The binder covered a surface of a Uma2 family endonuclease from Eubacteriales where a helix lies beside several strands and their adjoining loops. Tyrosines, leucines and valines made up much of this patch, interspersed with polar and charged side chains. The design was a 63-residue minibinder that faced the target with its second and third helices.

Target sequence: MSLPQEKKYSYADLLAWEDDPTHYELYDGQLRALSSPTDVHQLILTELLTQIHTHLRGTCRKIYPAPLDVRLFENNGDNPKNVKTVVQPDLSVACKKNGKVDTRGIHGAPDLIIEILSPSTKQYDCLIKYKLYQQAGVKEYWIVDPDKQLVLVYMLEDGQYYVPEVYTAKDIVPVGVLEDCSVDLTKVFPEE

Starting binder sequence: MNLEEMTKEELVELLKARPRLLERVLMAAIDNPGDDRFLEAAEEFIEYAVEMREERRGRGRRR

All structures and effects on binding were computed, not measured. Each mutant was built on and compared with the parent sequence, meaning the best design at that point.

## Mutant 1: D36P

Binder Asp36, in helix 3, had no consistent contact with the target. Replacing it with proline greatly increased predicted affinity, and the mutant became the parent sequence. Pro36 also stayed clear of the target, but binder Glu43 and Glu54 gained hydrogen bonds to target Gln123 and Thr168, respectively, while binder Leu39 lost contact with target Tyr124. Proline restricts the backbone and may have helped position the helix.

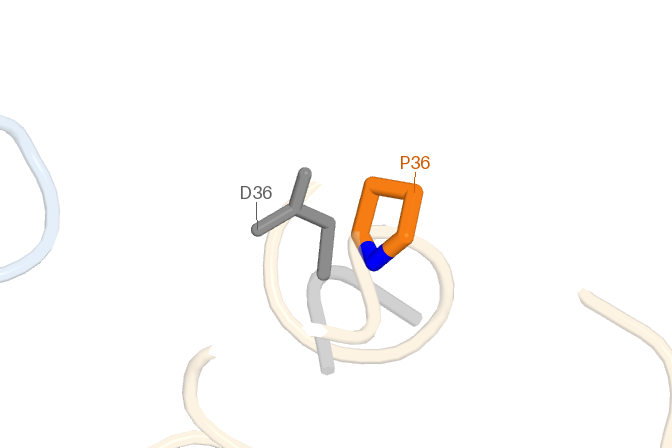
D36P, with the old side chain in gray and the new one in orange; target residues, blue in other close-ups, are too distant to appear. These views use one predicted model apiece and draw its polar contacts as dashes; the text follows the consensus of the predictions, so the two can differ.

## Mutant 2: L22I/E43N

Leu22 in binder helix 2 rested against target Pro164, and Glu43 in helix 3 hydrogen-bonded to target Gln123. The double substitution was predicted to be strongly deleterious. No reliable binding pose emerged. Isoleucine branches closer to the backbone than leucine, and asparagine is shorter than glutamate, so either could have spoiled the fit.

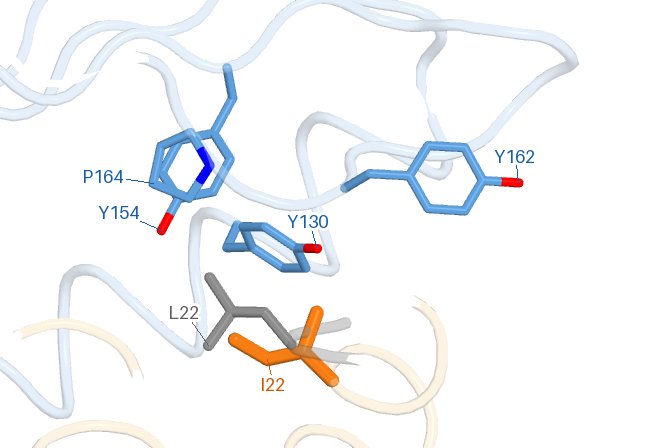
L22I with target Tyr130, Tyr154, Tyr162 and Pro164.

## Mutant 3: R20E

Binder Arg20, in helix 2, formed a salt bridge with target Glu157 and lay against Tyr162 and Val163. Predicted affinity fell sharply with glutamate, and the complex could not be modelled with confidence. In this parent sequence, exchanging an attraction to Glu157 for a like charge may have been enough to unsettle the interface.

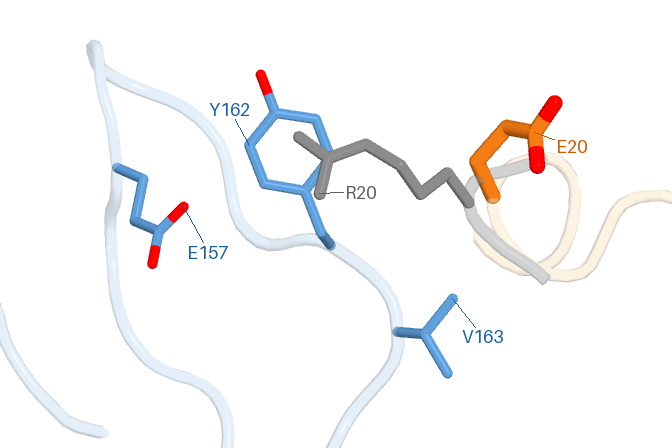
R20E beside target Glu157, Tyr162 and Val163.

## Mutant 4: E54R

Glu54 in binder helix 3 made a hydrogen bond to target Thr168. Arginine here caused a large decrease in predicted affinity, leaving the binder's placement uncertain. Its side chain cannot accept a hydrogen bond as glutamate does, and its positive charge may have been unfavorable near target Lys170.

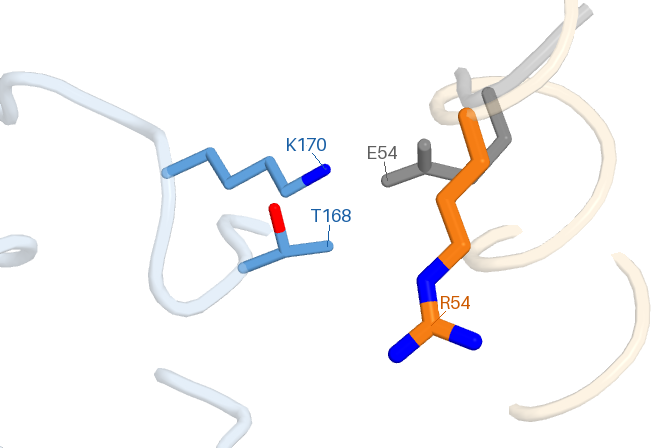
E54R near target Thr168 and Lys170.

## Mutant 5: E43D

This substitution shortened binder Glu43, the hydrogen-bond partner of target Gln123, while keeping its charge. Predicted affinity decreased. Asp43 still bonded to Gln123, so the contacts did not explain the loss, although aspartate's lower preference for helices could have contributed.

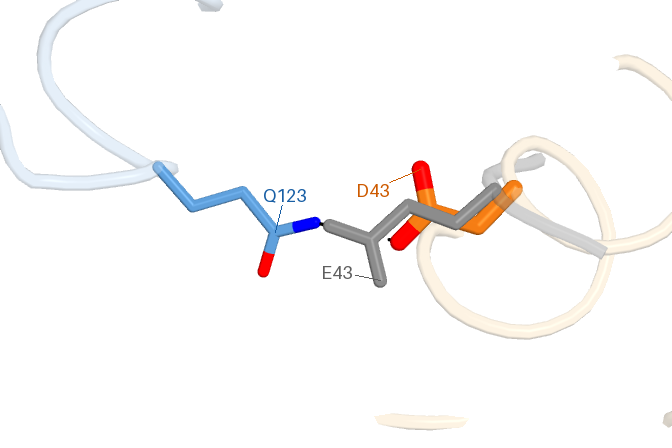
E43D with target Gln123.

## Mutant 6: E23Y/V50Q

In binder helix 2, Glu23 hydrogen-bonded to target Gln134 and touched Tyr161; in helix 3, Val50 sat against target Leu150. Together the substitutions lowered predicted affinity substantially, and no dependable pose was found. Tyrosine may have crowded a polar site, or glutamine may have suited the leucine poorly, but the effects could not be separated.

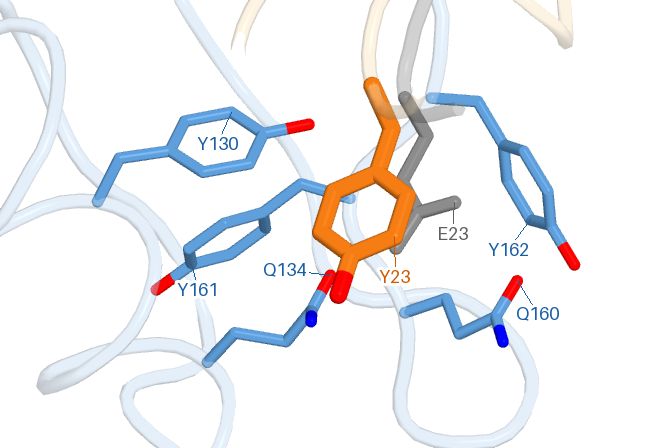
E23Y among target Tyr130, Gln134, Gln160, Tyr161 and Tyr162.

## Mutant 7: I30A/L39E

Both binder residues leaned on the target helix, Ile30 from helix 2 against Leu127 and Lys131, and Leu39 from helix 3 against Gln123 and Leu127. This pair was predicted to be highly deleterious, with no convincing bound arrangement. Trimming one side chain and charging the other probably removed nonpolar cover from target Leu127, though either might have dominated.

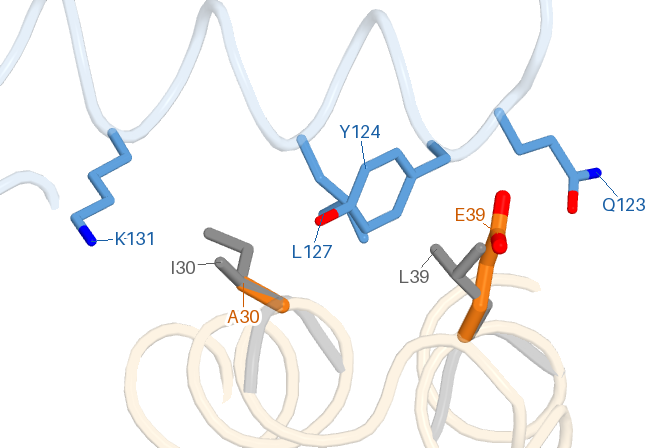
I30A/L39E overlaid on the parent's pose, with target Gln123, Tyr124, Leu127 and Lys131.

## Mutant 8: L39N

Here binder Leu39, next to target Gln123 and Leu127, was changed alone. Asparagine brought a steep drop in predicted affinity, and the pose became unreliable. Because asparagine is polar and somewhat smaller, the result suggested that this position needed a sizeable nonpolar surface against Leu127.

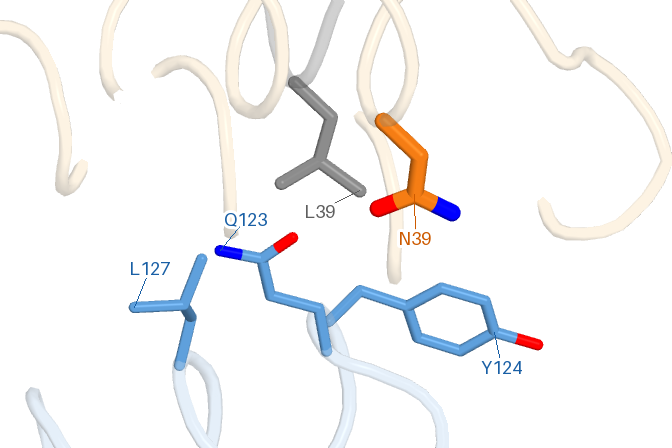
L39N beside target Gln123, Tyr124 and Leu127.

## Mutant 9: L22K/L39F

Two binder leucines were replaced: Leu22, which contacted target Pro164, and Leu39, which contacted target Gln123 and Leu127. Predicted affinity was far lower than for the parent sequence, and new contacts could not be assigned. Phenylalanine preserved nonpolar character, making the charged lysine near Pro164 the likelier cause, but neither substitution was tested alone.

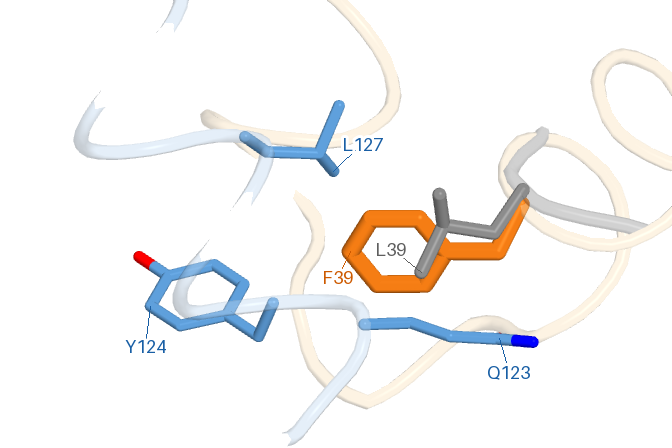
L39F superimposed on the parent's pose, with target Gln123, Tyr124 and Leu127.

## Mutant 10: L22V/E23Y

These neighbors in binder helix 2 had different partners, Leu22 touching target Pro164 and Glu23 engaging target Gln134 and Tyr161. The combination was predicted to be severely deleterious and yielded no trustworthy complex. Valine may have been too short to reach the proline, or tyrosine too bulky for its site. E23Y also appeared in mutant 6, but was isolated in neither case.

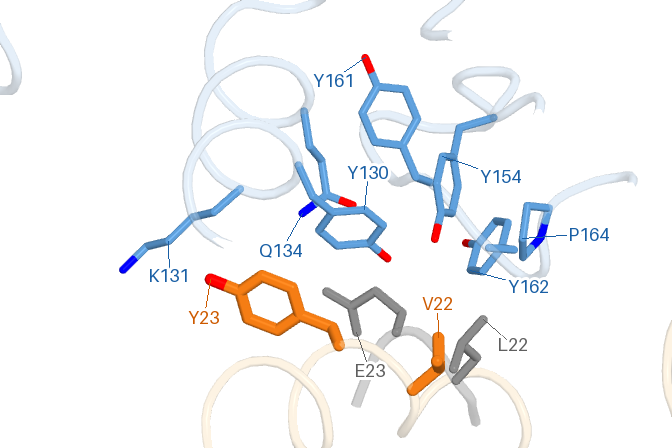
L22V/E23Y with target Tyr130, Lys131, Gln134, Tyr154, Tyr161, Tyr162 and Pro164.

## Mutant 11: M27E/V50E

Binder Met27, in helix 2, lay against target Tyr130 and Lys131, while binder Val50 met target Leu150. With glutamate at both positions, predicted affinity decreased greatly and the binding mode was unresolved. Partly burying a carboxylate costs it favorable contact with water, a penalty that could have applied at either site.

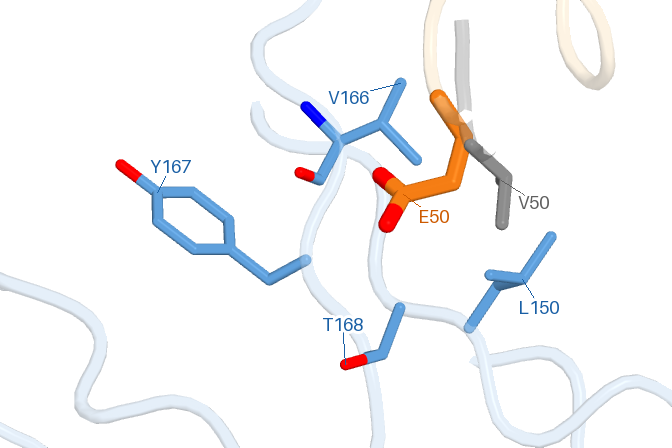
V50E near target Leu150, Val166, Tyr167 and Thr168.

## Mutant 12: A49L

Ala49 in binder helix 3 only grazed target Val166. Leucine was predicted to be beneficial and joined D36P in the parent sequence. Leu49 packed against Val166, and binder Ile46 gained contact with target Pro164, although binder Arg20 lost contact with target Val163. The longer nonpolar side chain probably filled space over the target strand that alanine had left open.

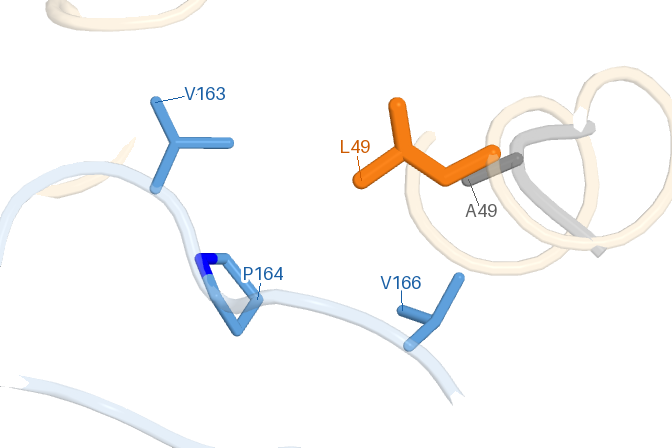
A49L with target Val163, Pro164 and Val166.

## Mutant 13: R20Y

In the updated parent sequence, binder Arg20 still paired with target Glu157 and rested on Tyr162. Substituting tyrosine reduced predicted affinity. Tyr20 merely brushed target Val163, so the ring apparently replaced neither the salt bridge nor the packing against Tyr162.

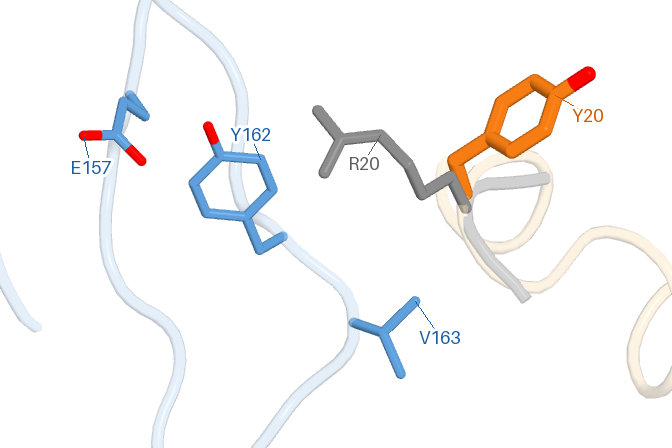
R20Y beside target Glu157, Tyr162 and Val163.

## Mutant 14: L39Y

Binder Leu39, against target Gln123 and Leu127, was changed to tyrosine. The substitution was predicted to be neutral and was not retained. Tyr39 kept both contacts. Its ring presumably supplied the nonpolar surface that asparagine had lacked, with no evident benefit from the extra size.

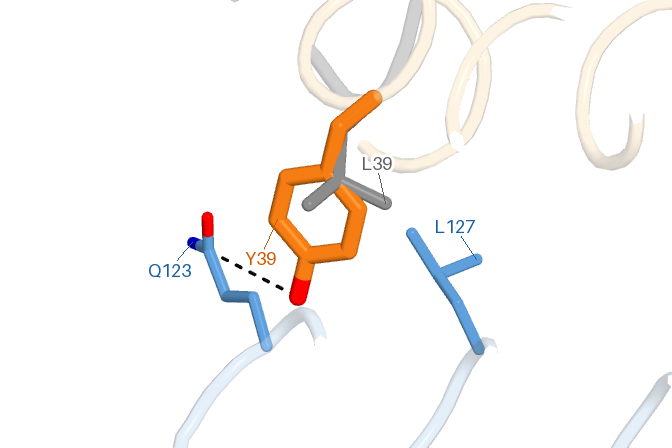
L39Y with target Gln123 and Leu127.

## Mutant 15: E23N/G58R

Binder Glu23 now touched target Tyr130 and hydrogen-bonded to Gln134, whereas Gly58, in binder helix 3, had no persistent target contact. Predicted affinity increased, and both substitutions entered the parent sequence. Asn23 kept the bond to Gln134 and added hydrogen bonds to target Tyr130 and the backbone of Tyr161; Arg58 found no steady partner. An amide can both donate and accept hydrogen bonds, which plausibly suited this site. However, arginine could also have stabilized the helix relative to glycine, so the gain could not be assigned to either alone.

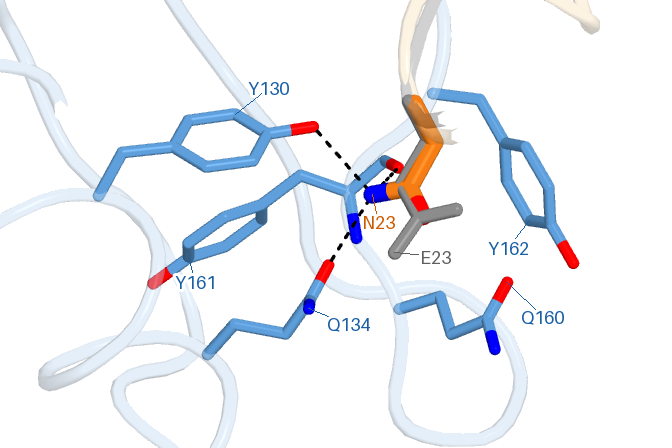
E23N among target Tyr130, Gln134, Gln160, Tyr161 and Tyr162.

## Mutant 16: R20E

The charge reversal at binder Arg20, still in contact with target Glu157 and Tyr162, recurred on the new parent sequence. Predicted affinity was essentially unchanged, and arginine was kept. Glu20 lost the salt bridge but, unlike Tyr20, stayed against Tyr162. The contrast with mutant 3 suggested that the substitutions adopted since then had made the salt bridge dispensable.

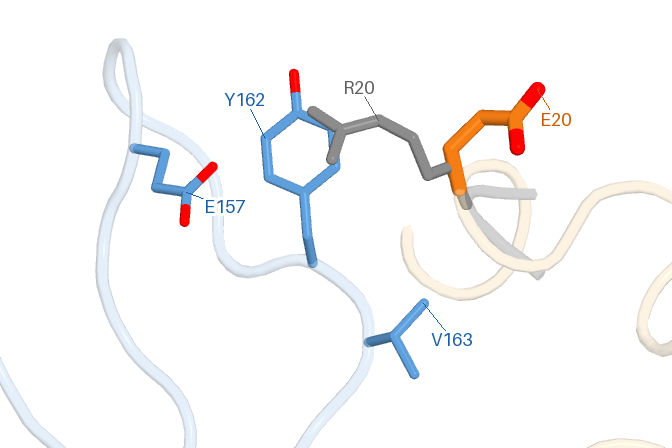
R20E with target Glu157, Tyr162 and Val163.

## Mutant 17: I30Y

Binder Ile30 contacted target Leu127 and Lys131 and made a backbone hydrogen bond to target Tyr124. Tyrosine made little difference to predicted affinity and was not carried forward. Tyr30 preserved those interactions and added packing against target Tyr124 and Ile128, while binder Ala29 reached target Leu127. The contacts did not reveal why this broader coverage brought no gain.

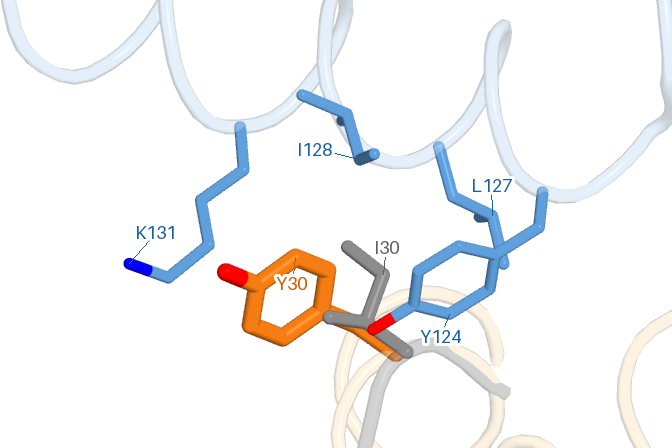
I30Y beside target Tyr124, Leu127, Ile128 and Lys131.

## The final design and the target's preferences

The best design was mutant 15, carrying E23N/D36P/A49L/G58R. Its predicted affinity was far above that of the starting binder, and its interface was modelled with confidence.

Final binder sequence: MNLEEMTKEELVELLKARPRLLNRVLMAAIDNPGDPRFLEAAEEFIEYLVEMREERRRRGRRR

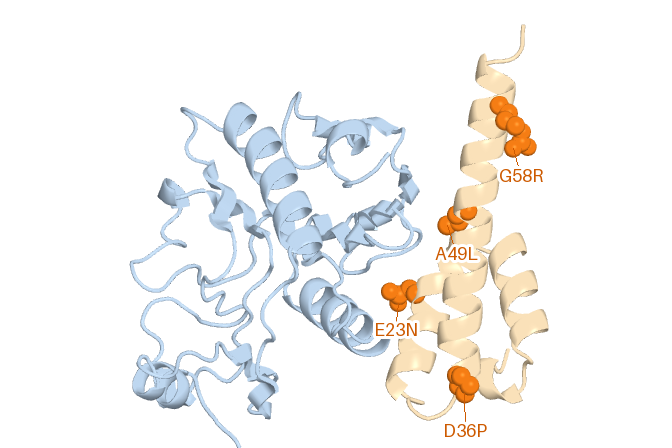
The final complex, with the target in pale blue, the binder in pale orange and the side chains that differ from the start as orange spheres.

The predictions favored a nonpolar core spanning both binder helices. Binder Leu26, Met27, Ile30 and Leu39 covered the target helix around Leu127, Tyr130 and Lys131, while binder Leu22, Ile46, Leu49 and Val50 covered target Leu150, Leu152, Pro164 and Val166. Leucine was preferred to alanine at position 49, and positions 30 and 39 tolerated tyrosine.

Around this core, the favored design placed binder Asn23 in a hydrogen-bond network, a change evaluated only together with Arg58. Glutamate was preferred to aspartate at position 43, facing target Gln123, and to arginine at position 54, facing target Thr168. Binder Arg53 and Arg57 formed salt bridges with target Asp171 but were never varied. Arginine was the safest choice at position 20, and proline was favored at position 36 despite making no steady contact.

The predictions argued against a small polar residue at binder position 39 and tyrosine at position 20. On the weaker evidence of double mutants, they also discouraged replacing Leu22, placing tyrosine at position 23, shrinking Ile30, or putting polar or charged side chains at positions 27 and 50.